User: The target is 8-oxo-dGTP diphosphatase from Gammaproteobacteria.

Target sequence: MTKRVHVAVGVIYRQGQFFLTKRLANAHQGGKWEFPGGKVEDNETVHQALHRELQEEIAIDTLAMQPLIEISHDYVDKQVLLEVFLVDQFAGEPTAQEGQQQGWFSADQLSEIDFPKANDAIVAKIIDKGL

Starting nanobody, numbered sequentially: QVQLVETGGGLVQPGGSLRLSCTASGYDDLYYGDNWVRQAPGKGLEWLSGINIFGDRGYYVDSVKGRFTISRDNAKNTLYLQMNSLQPDDTAVYFCARYGLLSYSGPYVYWGQGTQVTVSS

Backbone model:
Amino acid sequence: MTKRVHVAVGVIYRQGQFFLTKRLANAHQGGKWEFPGGKVEDNETVHQALHRELQEEIAIDTLAMQPLIEISHDYVDKQVLLEVFLVDQFAGEPTAQEGQQQGWFSADQLSEIDFPKANDAIVAKIIDKGL
Amino acid sequence: QVQLVETGGGLVQPGGSLRLSCTASGYDDLYYGDNWVRQAPGKGLEWLSGINIFGDRGYYVDSVKGRFTISRDNAKNTLYLQMNSLQPDDTAVYFCARYGLLSYSGPYVYWGQGTQVTVSS
Repeated sequence: MTKRVHVAVGVIYRQGQFFLTKRLANAHQGGKWEFPGGKVEDNETVHQALHRELQEEIAIDTLAMQPLIEISHDYVDKQVLLEVFLVDQFAGEPTAQEGQQQGWFSADQLSEIDFPKANDAIVAKIIDKGL
Repeated sequence: QVQLVETGGGLVQPGGSLRLSCTASGYDDLYYGDNWVRQAPGKGLEWLSGINIFGDRGYYVDSVKGRFTISRDNAKNTLYLQMNSLQPDDTAVYFCARYGLLSYSGPYVYWGQGTQVTVSS
């Protein structure tokens, strides 16, 4: 276990719906829907990373974020930590910036989506909180 | 628990300026939303301004854009509202407010006690 990966994830919420983008077909686990986010770089906090990633990926400015869930997963060659935040105050209209499909989904619709495994825990948390 | 305390209100002539401050105690989390809200006599609450989580961009209702400036000093845990070109219809109690924006487990909303701003000749 020689590598640590730290990922910031945003659950973008508005009026009972959650904003997702669809991974491009040529990416790792391509074709699956996901919550926006990205790697935390060495010289930033997880909050700075998420704010930057949401600006870059979906063109929003984050006005608030609230911790939702942390997910740790150990692979043979790395440890992955996902820090997931609920983002329900933002400026701008979420719009995929990298050519992905995008959409707003209710909590019920989220439970029908085939997510990457780590994102299933996020959906479970959303449902548990009654969002 | 977070306490918010507003200061800087008072009586000012039309065209004058005031700077409101809102100091948080017990706050060590810079990623909740900070906002200014006012209530004029006999009216409901009016959102005026919010600031992004790092304090580098402010957002405003149209009626105050260009006259009011929101800022935050993270080292002092203090939110500011610089109010210029004040007019009588800016007379109100001004509150700072920190939102948790979803009520799924209960509201995470903190309000100060308010500070009175009166614009009168």

All structures and outcomes here are computed predictions, with nothing measured in a lab.

Evaluate the effect of Gly33Ala on the binder's affinity.

Expert: Predicted affinity drops sharply. Gly33 in CDR1 grazes target Leu63 and Ala64, and with alanine no reliable pose emerges. There may be no room for even a methyl group.

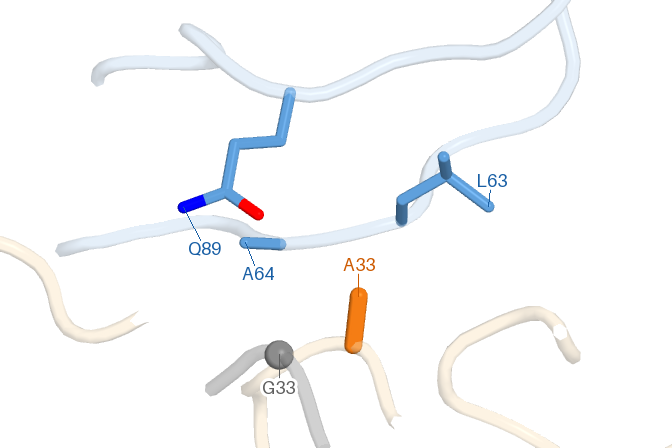
Gly33Ala near Leu63, Ala64 and Gln89, with the old residue gray, the new one orange and the target blue. Each close-up shows one of several predicted models, with close polar atoms joined by dashes; the text goes by what most predictions agree on, which may be fewer bonds.

User: Does the nanobody bind better with Asn52Arg and Phe54Asn?

Expert: No, it is predicted to bind far worse. In CDR2, Asn52 hydrogen-bonds to target Asp61, and Phe54 rests against target His47, Gln48 and His51. The candidate cannot be placed with confidence, and either edit could be responsible.

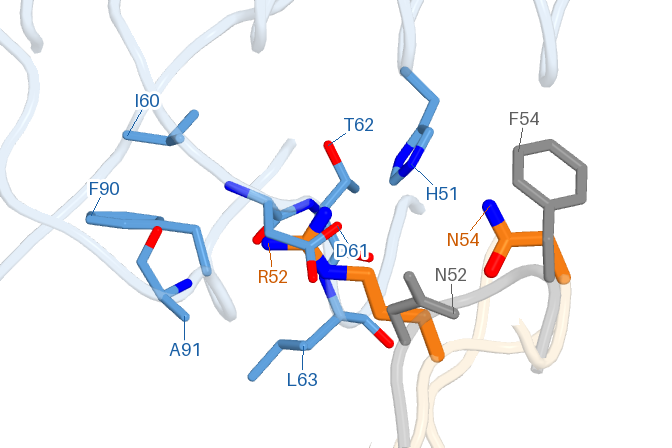
Asn52Arg and Phe54Asn, overlaid on the earlier pose, near target His51, Asp61 and Thr62.

User: Would Tyr31Ile, Tyr59Asn and Tyr104Asn make binding worse or better?

Expert: Far worse, as modelled. Tyr31 contacts target His47 and Met65, Tyr59 target Asp61, Leu63 and Ala91, and Tyr104 target Lys129. Removing all three rings leaves no convincing pose, perhaps through lost packing.

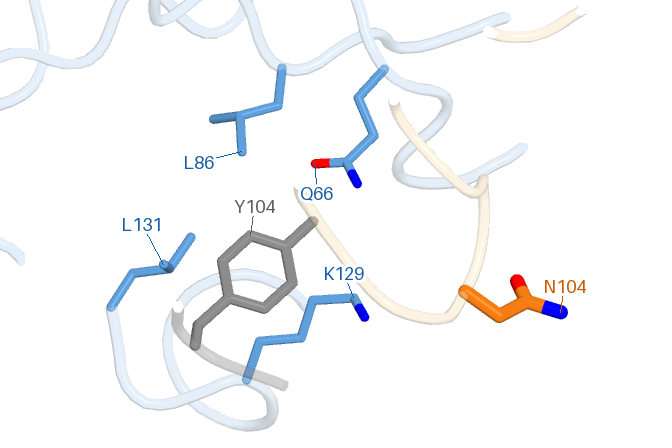
Tyr104Asn, overlaid on the earlier pose, near target Gln66, Leu86, Lys129 and Leu131.

User: Evaluate the effect of Ile53Ser.

Expert: Computed affinity falls steeply. Ile53 lies along the target loop from Thr62 to Met65, bonding backbone to backbone with Thr62. Serine could make that bond too, yet gives no dependable pose, suggesting that the hydrophobic side chain matters.

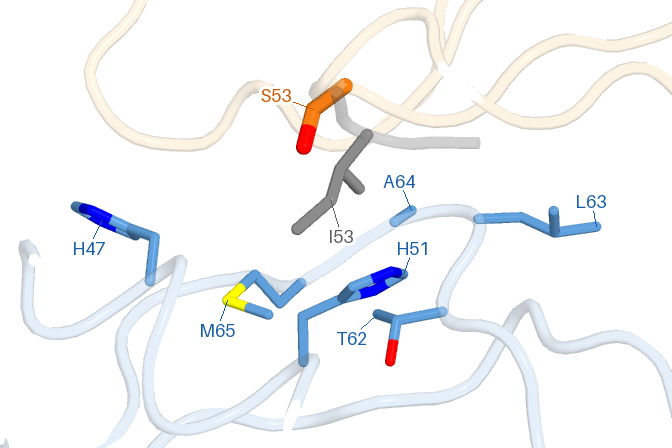
Ile53Ser, overlaid on the earlier pose, near target His47, His51 and Thr62 to Met65.

User: Is binding better with Tyr59Lys and Tyr104Arg?

Expert: No, the prediction is far worse. Flexible cations replace the rings lying against target Asp61 and Lys129, and the placement becomes uncertain. Lysine might pair with Asp61, but probably cannot cover target Leu63 and Ala91 as Tyr59 does.

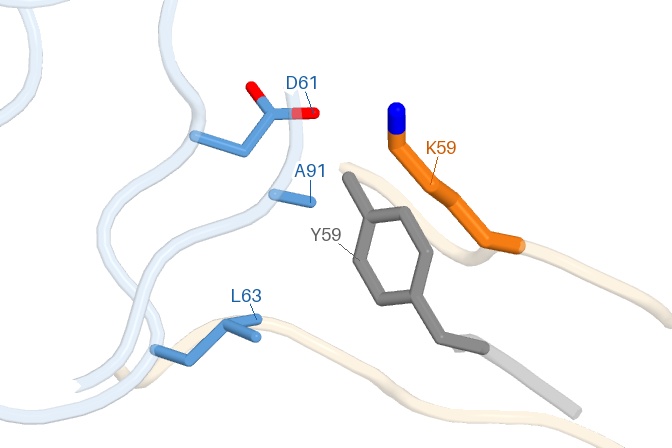
Tyr59Lys near target Asp61, Leu63 and Ala91.

User: Would Arg57Asn with Tyr104Arg help or hurt?

Expert: It helps predicted binding, and this candidate becomes the incumbent. Arg57 in CDR2 only brushes target Asp61, whereas Asn57 hydrogen-bonds to it. Position 104 in CDR3 loses steady contact, while binder Ile53, Tyr99 and Leu101 gain packing against target His51, Asp88 and Tyr13, respectively. Neither edit can be credited alone.

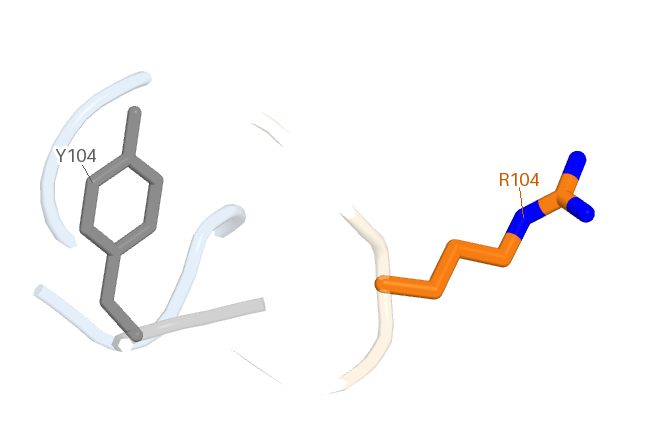
Tyr104Arg, with the old binder overlaid on the new pose and no target residue close enough to draw.

User: Evaluate Tyr31Lys, Gly33Ala and Tyr59Glu together.

Expert: Expected affinity decreases greatly, with no trustworthy pose. The candidate removes the rings touching target His47 and Asp61, and repeats the damaging Gly33Ala. Glu59 might also repel Asp61.

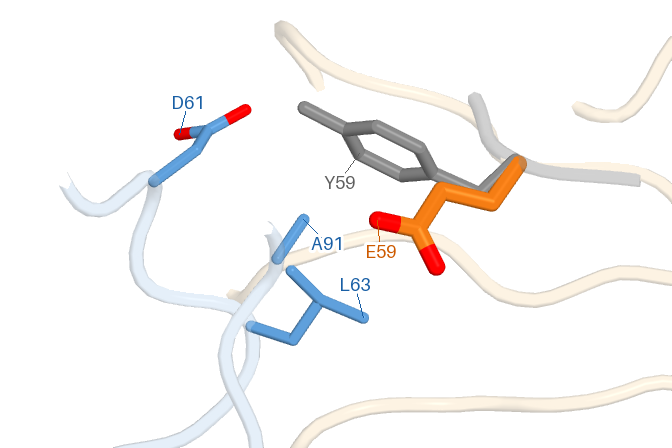
Tyr59Glu, overlaid on the earlier pose, near target Asp61, Leu63 and Ala91.

User: Does the incumbent bind better with Phe54Val?

Expert: Yes, it is predicted to, and the edit is kept. Valine still meets target Gln48 and His51 but gives up His47, and binder Leu101 and Leu102 lose contacts too. A compact side chain may fit this helix more easily, though the contacts alone do not explain the gain.

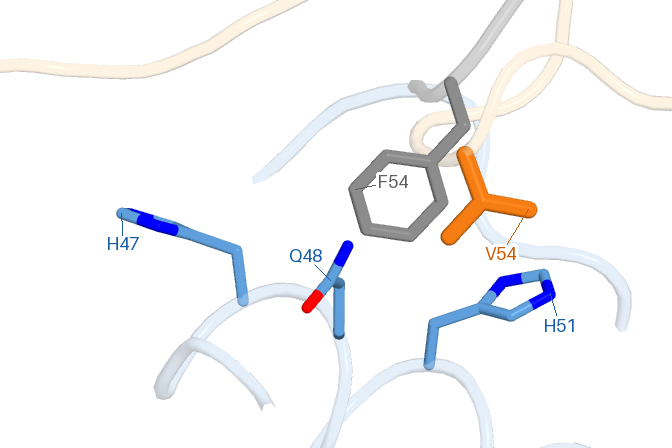
Phe54Val near target His47, Gln48 and His51.

User: Would Leu101Asn, Arg104Leu and Pro107His make it worse or better?

Expert: Neither, by prediction, so the incumbent stays. In CDR3, Leu101 sits against target Leu86 and Asp88, whereas Asn101 touches target Gln66 and hydrogen-bonds to Asp88. Leu104 reaches target Leu131, and position 107 has no lasting contact either way. The new contacts bring no net benefit.

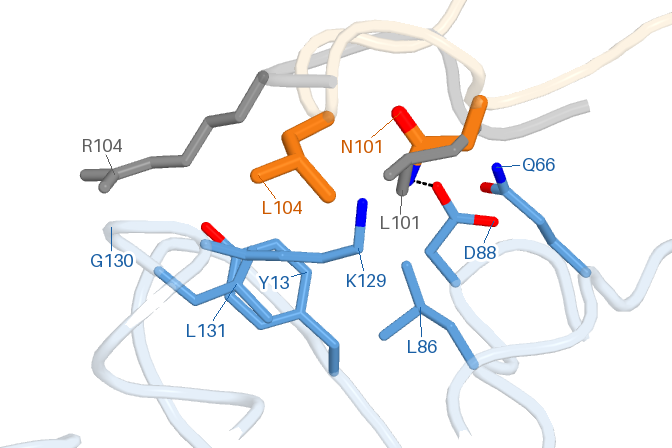
Leu101Asn and Arg104Leu near target Gln66, Leu86, Asp88 and Leu131.

User: Evaluate Tyr32Ala, Val54Tyr and Arg104Ile.

Expert: Modelled affinity decreases sharply. Ala32 settles against target Ala64, Tyr54 adds hydrogen bonds to the backbone of target His47 and Gln48, and position 104 remains unengaged. However, binder Ile53 trades target Met65 for Leu63, and binder Leu101 leaves target Leu86. These mixed changes do not clearly explain so large a loss.

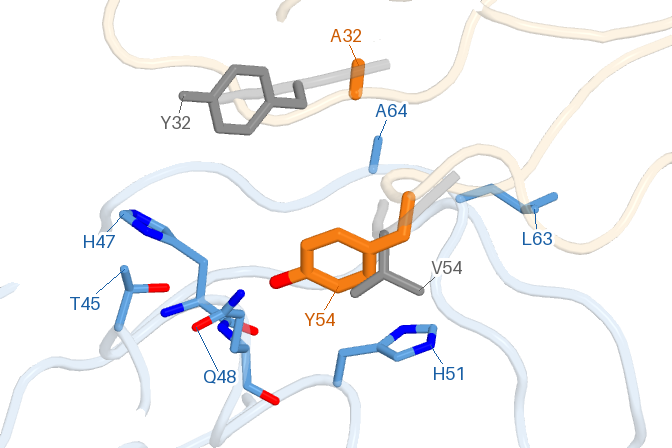
Val54Tyr and Tyr32Ala near target His47, Gln48, His51 and Ala64.

User: Is binding better with Tyr31Ile and Leu101Ser?

Expert: No, predicted binding is about the same, and neither edit is kept. Position 31 only skims the target before and after. Ser101 exchanges packing against target Leu86 and Asp88 for hydrogen bonds to Gln66 and Asp88, apparently an even trade on this partly polar patch.

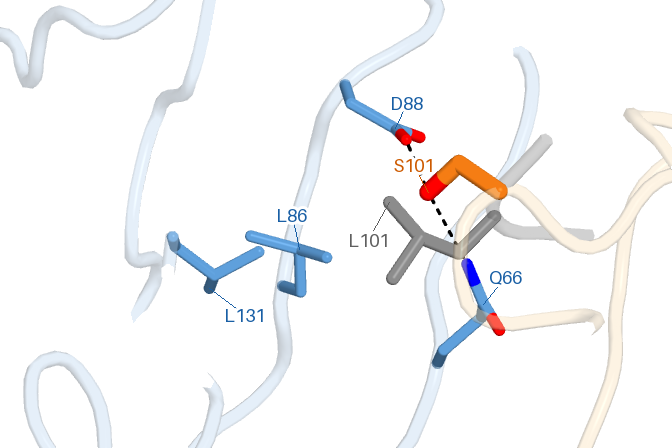
Leu101Ser near target Gln66, Leu86, Asp88 and Leu131.

User: Hypothetically, would Tyr32Val, Ile51Gln and Ile53Tyr be worse or better?

Expert: Far worse in the prediction, with no credible pose. Tyr32 and Ile51 touch the target only lightly, while Ile53 nestles among target His51, Thr62, Ala64 and Met65. Tyrosine may be too bulky there, although that edit is not isolated.

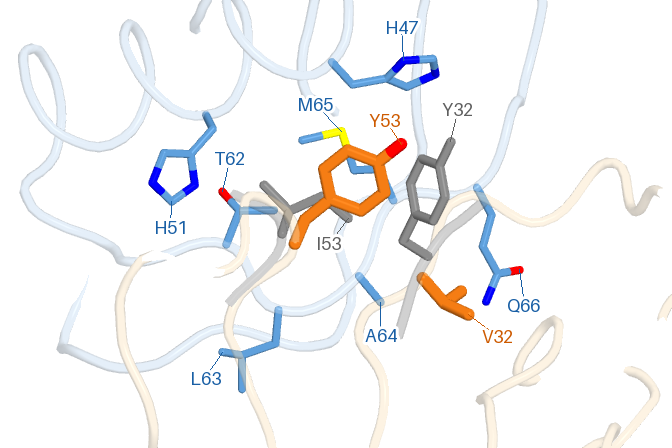
Ile53Tyr and Tyr32Val near target His47, His51 and Thr62 to Gln66.

User: Evaluate Ile53Thr, Val54Phe and Asn57His.

Expert: Predicted affinity falls a long way, and the pose is unresolved. The candidate makes position 53 more polar, undoes the favorable valine and replaces the asparagine bonded to target Asp61. Their contributions cannot be separated here.

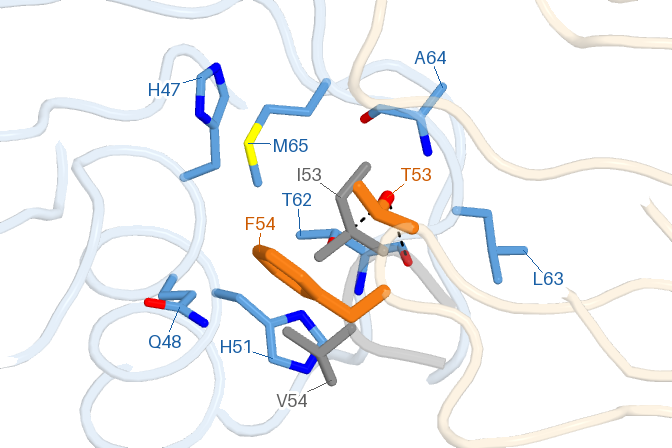
Ile53Thr and Val54Phe near target His47, Gln48, His51 and Thr62 to Met65.

User: Does it bind better with Asn57His and Arg104Gly?

Expert: No, computed binding is about level, so the incumbent stands. His57 loses the hydrogen bond to target Asp61, and position 104 still lacks a steady partner. That bond thus seems dispensable, pointing to positions 53 and 54 for the previous loss.

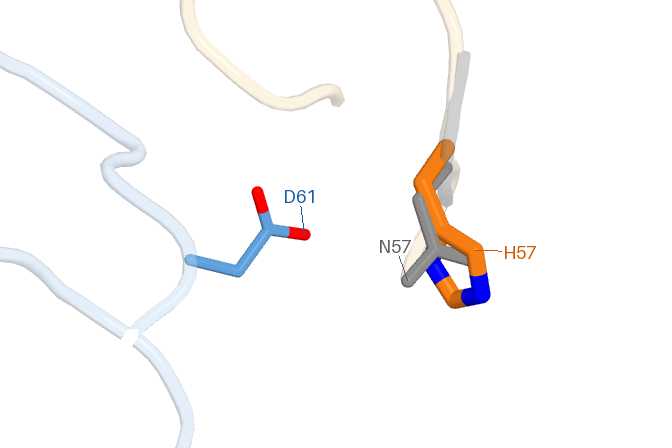
Asn57His near target Asp61.

User: Would Leu30Gly, Ser103Gly and Arg104Pro make binding worse or better?

Expert: Better, as modelled, and all three enter the incumbent. Position 30 in CDR1 only grazes the target, and 103 and 104 make no stable contact before or after. Elsewhere, binder Tyr32 gains a backbone hydrogen bond with target Met65, while binder Asn52 and Ile53 reach target His51 and His47, respectively. Glycine and proline may reshape the loops so that other residues seat better.

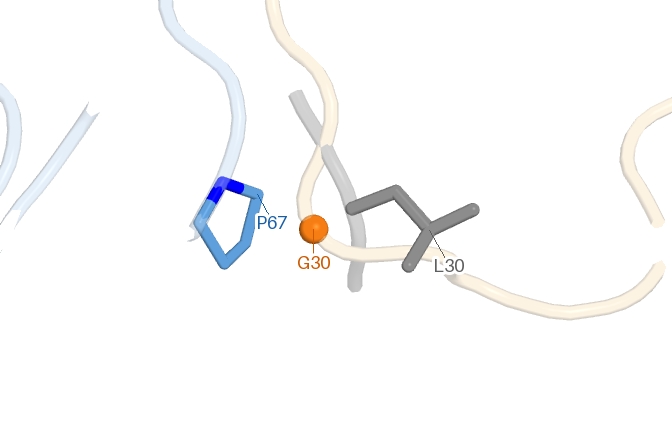
Leu30Gly near target Pro67.

User: Evaluate Ile53Val with Tyr99Gly.

Expert: Expected affinity drops steeply, and the pose shifts. Ile53 spans target His47, His51 and Thr62 to Met65, but valine holds only Thr62. Gly99 in CDR3 forfeits the tyrosine's packing and hydrogen bond with target Gln89. Either truncation could unseat the binder.

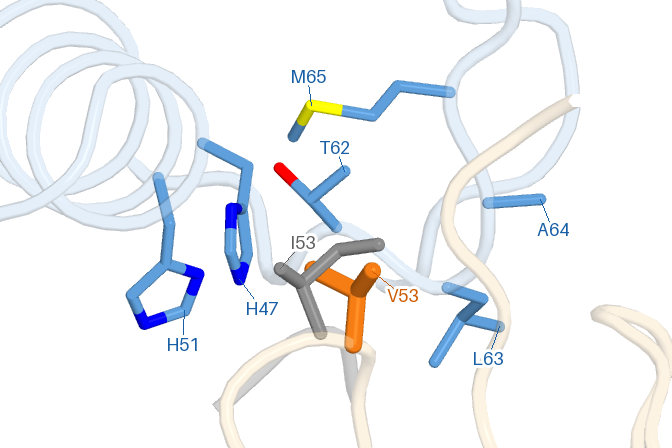
Ile53Val near target His47, His51 and Thr62 to Met65.

User: Does Tyr32Ser improve binding?

Expert: No, predicted binding is worse. Tyr32 leans on target His47 and bonds to the backbone of target Met65, and serine loses both interactions. The ring probably helps hold its own backbone in position.

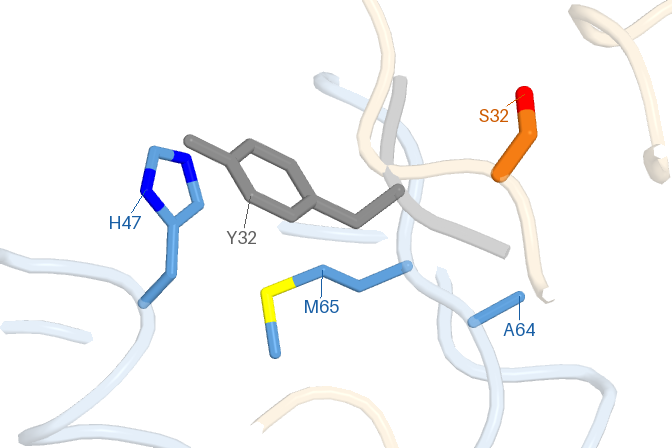
Tyr32Ser near target His47, Ala64 and Met65.

User: Would Asp34Met and Ile53Thr be worse or better?

Expert: Far worse, by prediction. Met34 in CDR1 loses a glancing contact with target Leu63. Thr53 adds hydrogen bonds to target Thr62 but lets go of His47 and His51, and binder Tyr31 takes over Tyr32's contacts. The added bonds seemingly cannot replace isoleucine's packing, though Met34 may contribute.

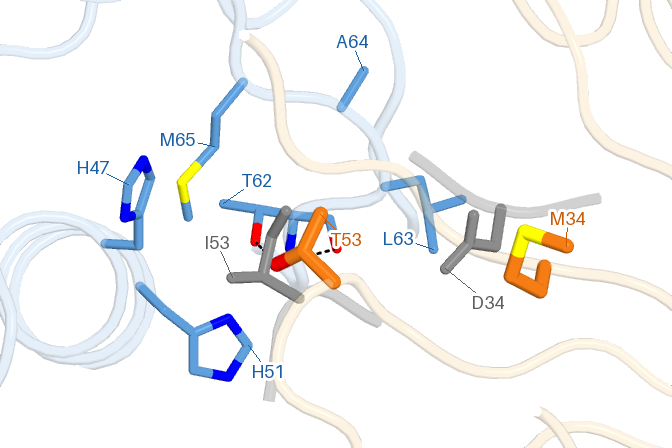
Ile53Thr and Asp34Met near target His47, His51 and Thr62 to Met65.

User: Which design comes out best?

Expert: The incumbent, carrying Leu30Gly, Phe54Val, Arg57Asn, Ser103Gly and Tyr104Pro, is predicted to bind far better than the start, with a confidently modelled interface.

Final sequence: QVQLVETGGGLVQPGGSLRLSCTASGYDDGYYGDNWVRQAPGKGLEWLSGINIVGDNGYYVDSVKGRFTISRDNAKNTLYLQMNSLQPDDTAVYFCARYGLLGPSGPYVYWGQGTQVTVSS

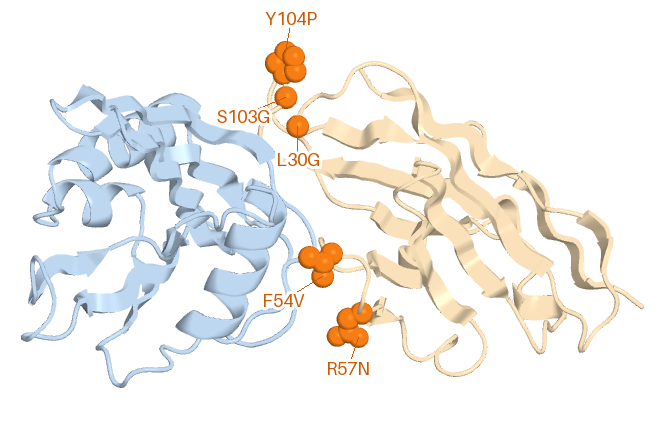
The final complex, with the target pale blue, the binder pale orange and side chains that differ from the start as orange spheres.

User: What does this target want from a binder?

Expert: The predictions favor a hydrophobic Ile53 bridging the target's His47 and His51 helix and its Thr62 to Met65 loop, with compact Val54 alongside. They favor hydrogen-bond donors Asn52 and Tyr59 at target Asp61, though these are only changed alongside other edits, and Asn57 looks replaceable. In CDR1 they prefer aromatic Tyr32 and tiny Gly33.

In CDR3, Tyr99 meets target Gln89, while Leu101 and Leu102 cover the target patch around Gln66, Leu86 and Asp88. Position 101 also accepts small polar residues, and 104 needs no contact.

The predictions argue against replacing Ile53, enlarging Gly33, putting a large ring at 54 or stripping the rings from 32 and 59. Extra hydrogen bonds at the expense of packing bring no predicted gain.